# A nanobody against a bacterial RelE/StbE family toxin

The target is a bacterial type II toxin-antitoxin system mRNA interferase toxin of the RelE/StbE family.

Target sequence: MLKIRYSSRFKKDFKAIVKRGYDVKLLEEVLNLLVQEKVLPQKYLDHPLTGNYAGHRECHITPDWLLIYKIEGDILILSLTRTGTHSDLY

Starting nanobody, numbered sequentially along the chain: QVQLVESGGGLVQAGGSLRLSCAASGSISNVPLMGWYRQAPGKERELVAAITDIGRTYYADSVKGRFTISRDNAKNTVYLQMNSLKPEDTAVYYCNFFERVPGGPPGKFDEYWGKGTPVTVSS

The two are predicted to dock like this:
Amino acid sequence: MLKIRYSSRFKKDFKAIVKRGYDVKLLEEVLNLLVQEKVLPQKYLDHPLTGNYAGHRECHITPDWLLIYKIEGDILILSLTRTGTHSDLY
Amino acid sequence: QVQLVESGGGLVQAGGSLRLSCAASGSISNVPLMGWYRQAPGKERELVAAITDIGRTYYADSVKGRFTISRDNAKNTVYLQMNSLKPEDTAVYYCNFFERVPGGPPGKFDEYWGKGTPVTVSS
Repeated sequence: MLKIRYSSRFKKDFKAIVKRGYDVKLLEEVLNLLVQEKVLPQKYLDHPLTGNYAGHRECHITPDWLLIYKIEGDILILSLTRTGTHSDLY
Repeated sequence: QVQLVESGGGLVQAGGSLRLSCAASGSISNVPLMGWYRQAPGKERELVAAITDIGRTYYADSVKGRFTISRDNAKNTVYLQMNSLKPEDTAVYYCNFFERVPGGPPGKFDEYWGKGTPVTVSS
């Protein structure tokens, strides 16, 4: 199982999304799959990112809630980089 | 009650093009995500493309560069332009909409599916 790491920016993002009333259990559901290195179901629209986020992936926790993350498999780390709506992140 | 109606499917030769359309009947608003899926005989339904309400798009690797998804928010319609078609693209194509539940908590959506439109690509 991967160990989860949070950036300071992610912690801020997370507080904002929770304050809006999004259900934390939906994020936990995705994280449970990611820490086991399972392939995410297609509904999560999981895909690699490029440019400034090269090496990262993005998925949709809900149709409007995004998670940007990176798997560093050589050190068994799941890094949570950003989360929020599209307007929060882009 | 909202129903999704696909159109534009049919028989086409390899290398050809088709444009699929999918429109919502009835009153629908606040649709942050629309998409296209396909299912070939004997295979699992797979994502083809998705588009957000602000125009961000996602494509399966197998269709990147050949297919283009777009949407018309005023008409509650999603399109799939399919170019350079291959026999491997033969499938029933389904559209899919997520509508935000009015008055519901954030992250709650009603999910709608079309009945599907068959596409056959002959070699």

All structures and binding outcomes here are computed predictions, not measurements.

## CDR3 and position 53 of CDR2

What happens when the nanobody takes the replacement R100Y in CDR3?

Prediction: The variant ranks far worse than the starting design, which remains the current lead. R100 forms a salt bridge with D64 in a target loop, and with tyrosine there the nanobody cannot be placed on the target with confidence. Tyrosine can donate a hydrogen bond but carries no positive charge, so the lost charge pair is a likely cause.

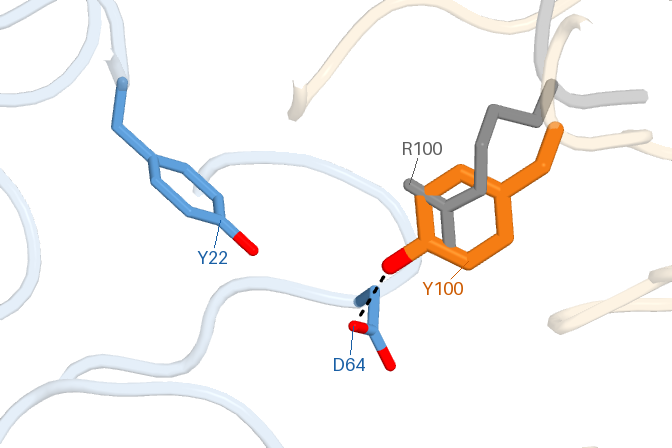
R100Y is shown near target Y22 and D64, with the old side chain in gray, the new one in orange and target residues in blue. Throughout, dashed lines are the polar contacts of just the one model drawn; only those that persist from model to model count as bonds in the text.

How does G107Y, further along CDR3, compare?

Prediction: It underperforms the current lead by a wide margin in silico. The binder's G107 only grazes target Y22, T62 and D64, and the tyrosine variant has no reliable modelled arrangement. A glycine with few contacts can still matter, since it takes up little room and allows backbone turns that other residues resist. Either property could be at work here.

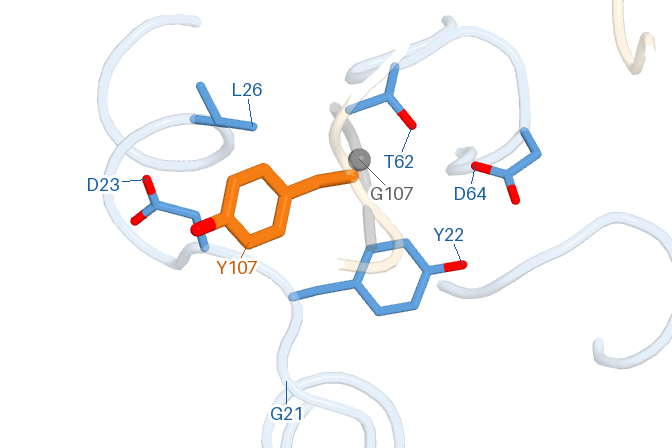
G107Y is shown with target G21, Y22, D23, L26, T62 and D64.

What does D53S do in CDR2?

Prediction: The ranking is about the same, and the current lead stays. Neither aspartate nor serine at binder position 53 makes lasting contact with the target, which probably explains why removing the negative charge matters so little.

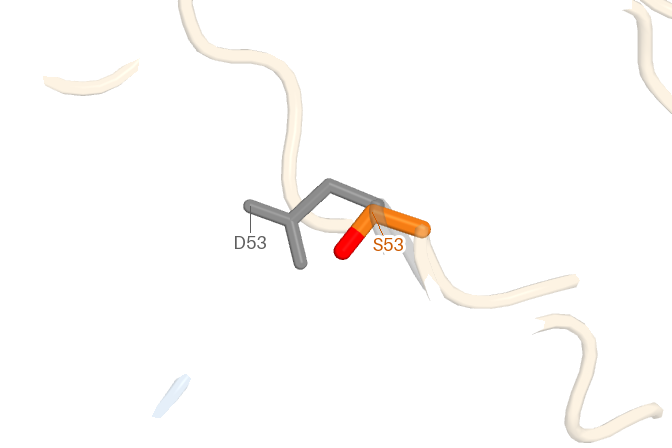
D53S is shown with no target residue close enough to be drawn.

How does the nanobody respond to P106F in CDR3?

Prediction: This variant ranks far worse. The binder's P106 rests against G21 and Y22 in a target loop, whereas phenylalanine leaves the complex without a dependable model. Proline is compact and restrains the backbone, so the replacement may both loosen CDR3 and add more bulk than this surface accepts.

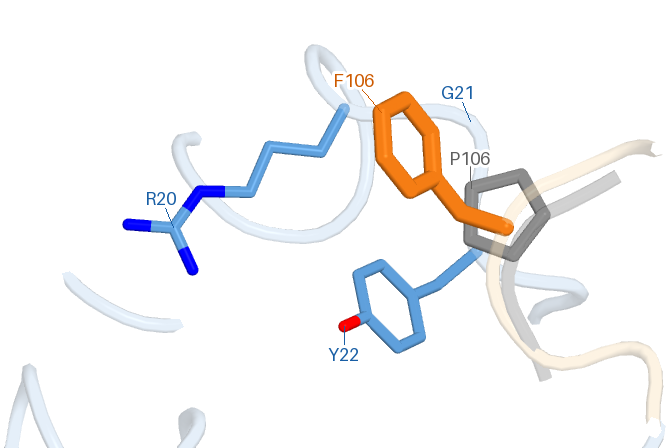
P106F is shown beside target R20, G21 and Y22.

What about exchanging one aromatic residue for another in CDR3, with F109W?

Prediction: The result is far worse than the current lead in silico. The binder's F109 lies against target P63 and D64, and no trustworthy placement emerges with tryptophan. Aromatic rings often sit well against proline, but the larger double ring may not fit the space that phenylalanine occupies.

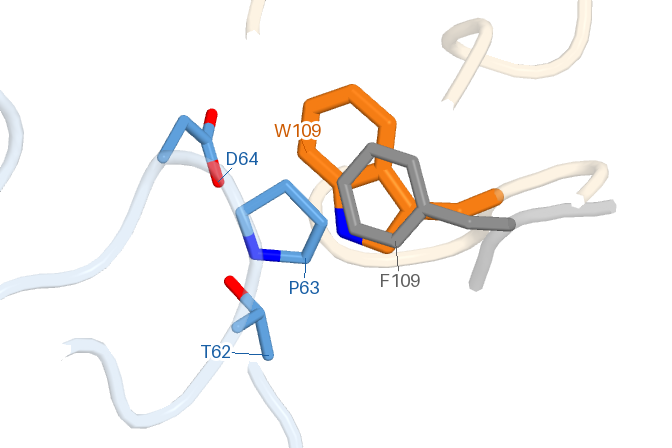
F109W is shown with target T62, P63 and D64.

## The CDR2 and CDR3 loops

Where does I54L, in CDR2, leave the design?

Prediction: It outperforms the starting design in silico and becomes the current lead. Isoleucine and leucine at binder position 54 both touch H86 in a target helix, so the contacts alone do not explain the gain. Leucine branches further from the backbone, which might suit the loop or the neighboring histidine ring better.

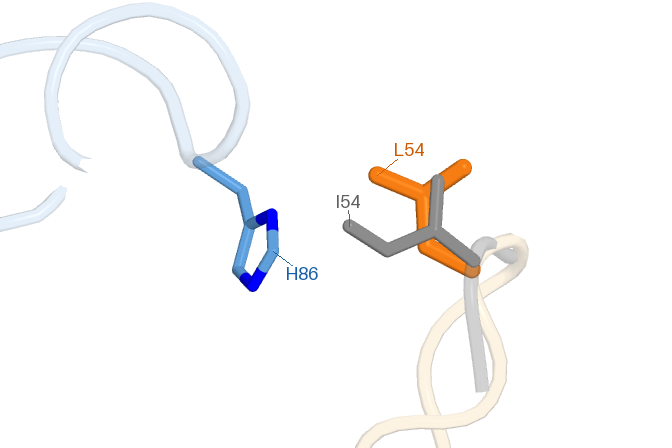
I54L is shown next to target H86.

With L54 carried forward, what is the effect of G107H in CDR3?

Prediction: The variant ranks worse than the current lead. Where the binder's glycine merely brushes target Y22, L26, T62 and D64, histidine presses against Y22, D23 and L26 and hydrogen bonds to the backbone of D23. More contact does not guarantee a better design. Both tyrosine and histidine lose ground here, suggesting that glycine's small size or backbone freedom is worth more than the added interactions.

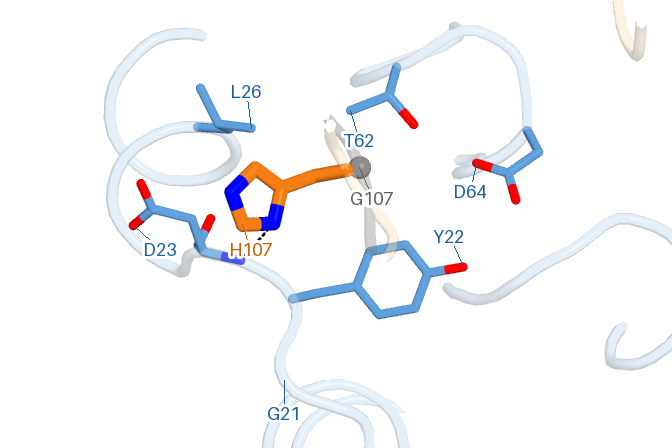
G107H is shown among target G21, Y22, D23, L26, T62 and D64.

How does R56N in CDR2 fare?

Prediction: It underperforms the current lead in silico. The binder's R56 forms a salt bridge with E58 on a target strand and leans against target H86. Asparagine still touches H86 and hydrogen bonds to it, but the salt bridge is gone. A short, neutral amide apparently cannot substitute for arginine's reach and charge.

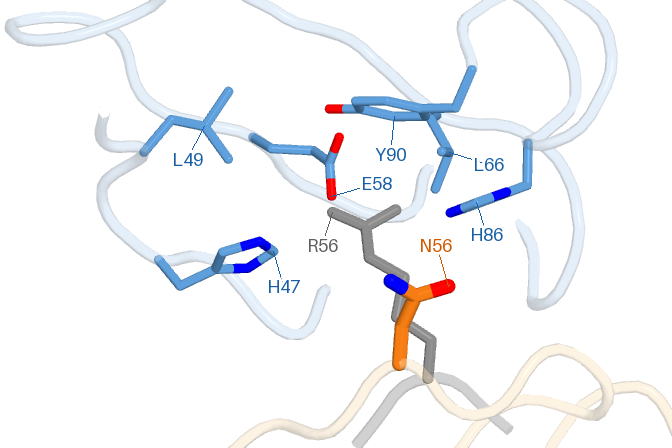
R56N is shown with nearby target residues, including E58, H86 and Y90.

What follows from the paired CDR3 replacements R100H+F109S?

Prediction: Together they rank far worse, and the current lead is kept. The binder's R100 pairs with target D64 while its F109 covers P63 and D64, and the double variant yields no credible binding geometry. Histidine is shorter than arginine and mostly neutral, and serine offers little nonpolar surface. Both plausibly weaken the predicted hold on this loop, though their effects cannot be separated.

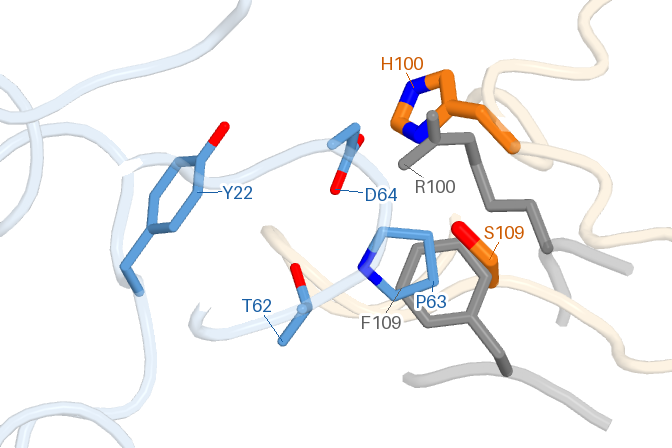
R100H+F109S is shown with target Y22, T62, P63 and D64.

And how does P106I in CDR3 compare?

Prediction: This variant ranks worse than the current lead. Isoleucine keeps the contacts that the binder's proline makes with target G21 and Y22, and also reaches R20. Since phenylalanine underperforms here too, the position seems to depend more on proline's compact, restrained shape than on extra hydrophobic surface.

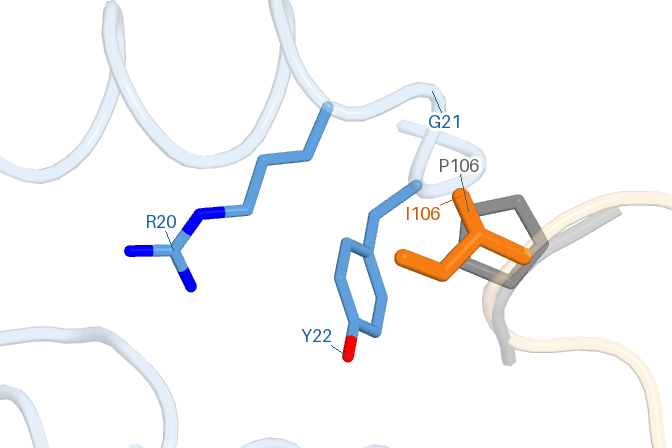
P106I is shown beside target R20, G21 and Y22.

## CDR2 positions 50 and 58

What does A50Y do in CDR2?

Prediction: It ranks better and becomes the current lead, with L54 retained. The binder's A50 touches only target L45. Tyrosine instead lies against target H60 and hydrogen bonds to H47, E58 and H60, so its length appears to bridge a gap that alanine leaves open.

The rest of the interface adjusts as well. Binder T52 now meets target H86, and binder L54 reaches target S87. The backbone hydrogen bond to target Q42 passes from L47 to R45 in the nanobody framework. Binder L47 also loses its packing against Q42, and binder L33 leaves target L45. The gain may therefore partly reflect a shift in how the whole nanobody sits.

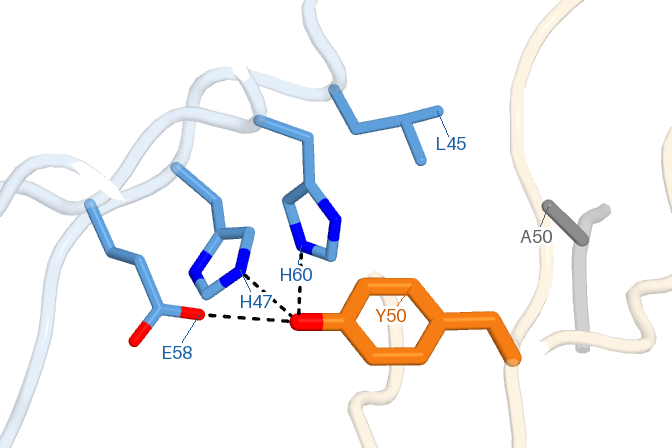
A50Y is shown with target L45, H47, E58 and H60.

What happens with Y50W+Y58F, both in CDR2?

Prediction: The pair outperforms the current lead in silico and takes its place. The binder's W50 gives up the tyrosine's hydrogen bonds but stays against target H60 and also covers target L45. At binder position 58, phenylalanine touches target H47 just as tyrosine does. Broad ring contact may be worth more here than hydrogen bonding, although this variant alone cannot assign the credit to either replacement.

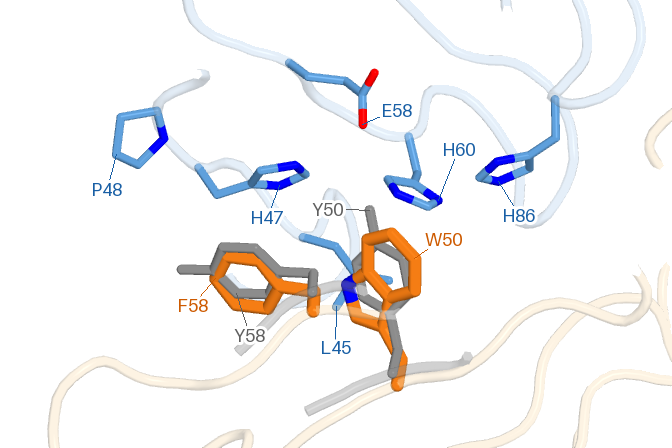
Y50W+Y58F is shown with nearby target residues, including L45, H47, E58 and H60.

What if W50 stays while F58Y restores the binder's tyrosine?

Prediction: The ranking is essentially unchanged, so the current lead keeps F58. Either ring rests against target H47. The backbone hydrogen bond between binder R45 and target Q42 disappears, with no evident cost. Because the hydroxyl at position 58 makes so little difference, the preceding gain most likely comes from W50.

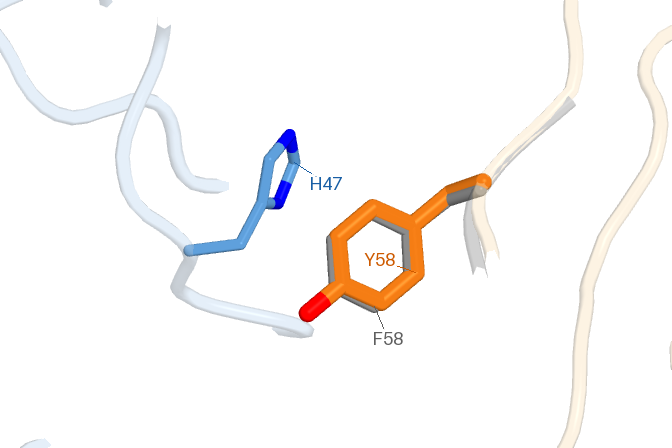
F58Y is shown next to target H47.

How does the design respond to W50A, which returns this CDR2 position to alanine?

Prediction: It ranks far worse, and W50 stays. Alanine still touches target L45 but no longer reaches H60. The earlier adjustments also reverse: binder L33 returns to target L45, binder L47 takes back target Q42 from binder R45, and the contacts of binder T52 with H86 and binder L54 with S87 vanish. This supports the inference that a large aromatic residue at position 50 both covers H60 and sets the seating of the nanobody.

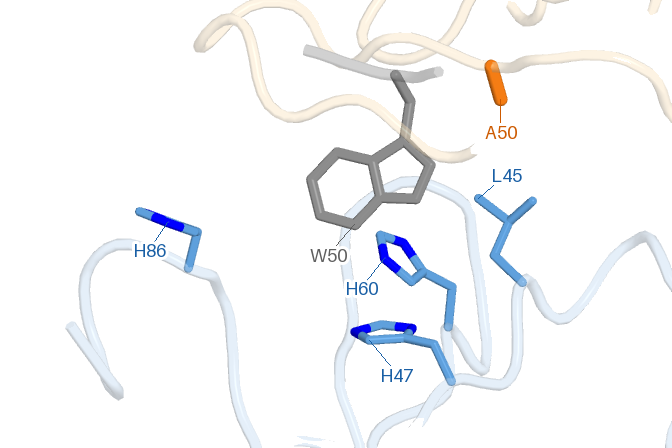
W50A is shown with target L45, H47, H60 and H86.

## Across CDR2 and CDR3

What comes of R56E+P106W, with one replacement in CDR2 and one in CDR3?

Prediction: The variant underperforms heavily in silico and is set aside. In the current lead, binder R56 forms a salt bridge with target E58, hydrogen bonds to H86 and Y90, and lies against Y90, while binder P106 meets target G21 and Y22. The variant has no reliable modelled placement. Glutamate would bring a negative charge toward E58, and tryptophan would replace a proline that seems hard to substitute. Either or both could be responsible.

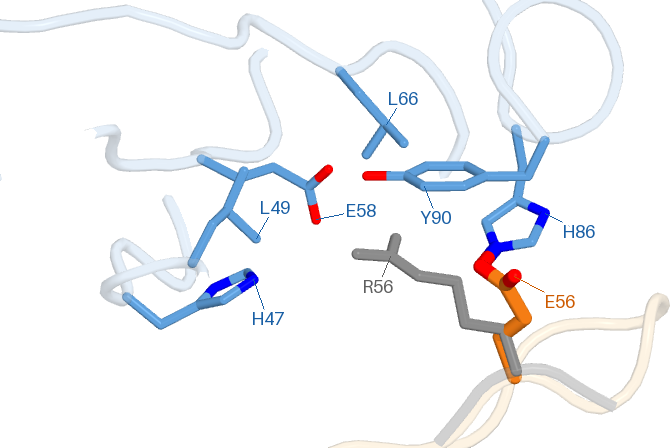
The R56E replacement is shown with nearby target residues, including E58, H86 and Y90.

What is the effect of F98G in CDR3?

Prediction: It ranks far worse than the current lead. The binder's F98 sits against target P63, and with glycine the position of the nanobody becomes uncertain. Removing the ring probably uncovers P63, and the added backbone freedom may also unsettle CDR3.

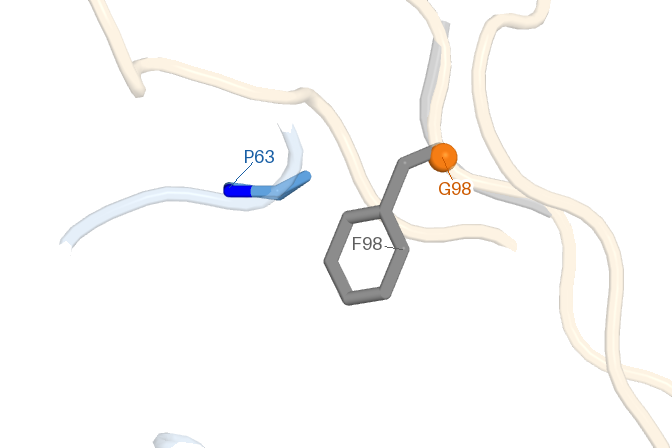
F98G is shown near target P63, with the variant laid onto the earlier design's pose.

How does L54N+R56W fare in CDR2?

Prediction: This pair falls far below the current lead in the ranking. Binder L54 normally touches target H86 and S87, and binder R56 engages E58, H86 and Y90, but no convincing complex is modelled once both are replaced. Asparagine makes a nonpolar contact polar, and tryptophan cannot form the salt bridge. The loss fits the R56N result, though neither replacement is isolated here.

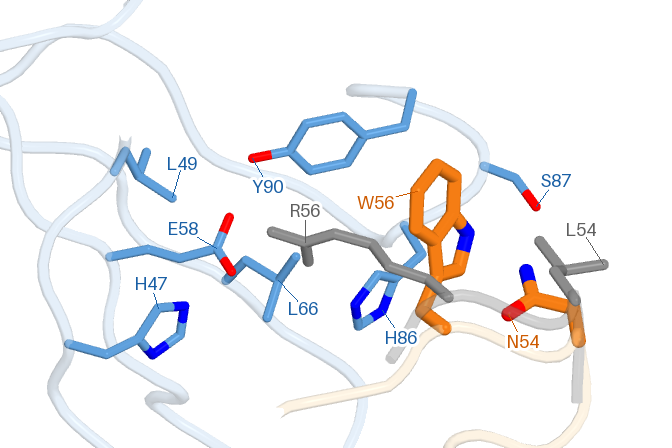
L54N+R56W is shown with nearby target residues, including E58, H86, S87 and Y90.

What does D110Y do in CDR3?

Prediction: It ranks level with the current lead and is not adopted. Neither residue at binder position 110 holds a consistent contact with the target. As at position 53, a marked change in chemistry seems to matter little when the side chain does not engage the target.

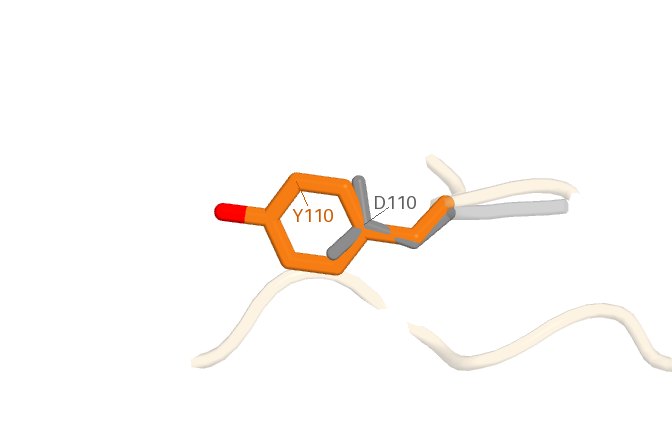
D110Y is shown with no target residue near enough to be drawn.

## The design and its interface

The best design overall carries A50W+I54L+Y58F, all in CDR2. It ranks far better than the starting nanobody in silico, and its interface is predicted with moderate confidence.

Its sequence is: QVQLVESGGGLVQAGGSLRLSCAASGSISNVPLMGWYRQAPGKERELVAWITDLGRTFYADSVKGRFTISRDNAKNTVYLQMNSLKPEDTAVYYCNFFERVPGGPPGKFDEYWGKGTPVTVSS

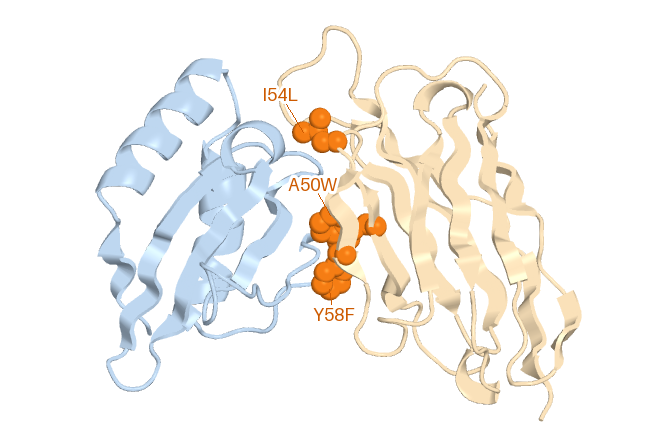
The whole complex is shown with the target in pale blue, the binder in pale orange and the side chains that differ from the start as orange spheres.

What does this target want from a binder? In CDR2, the predictions favor a large aromatic residue at position 50, preferably tryptophan, covering target L45 and H60. They favor leucine at 54 against target H86 and S87, and arginine at 56 to pair with target E58 and reach H86 and Y90. Phenylalanine and tyrosine serve about equally at 58, beside target H47.

In CDR3, the predictions favor the starting residues: F98 and F109 against target P63, R100 paired with target D64, P106 against target G21 and Y22, and glycine at 107. Binder positions 53 and 110 tolerate the replacements tried but gain nothing from them. The predictions argue against shrinking position 50 or 98, removing the positive charge at 56 or 100, and adding bulk at 106, 107 or 109, even where a larger side chain makes new contacts.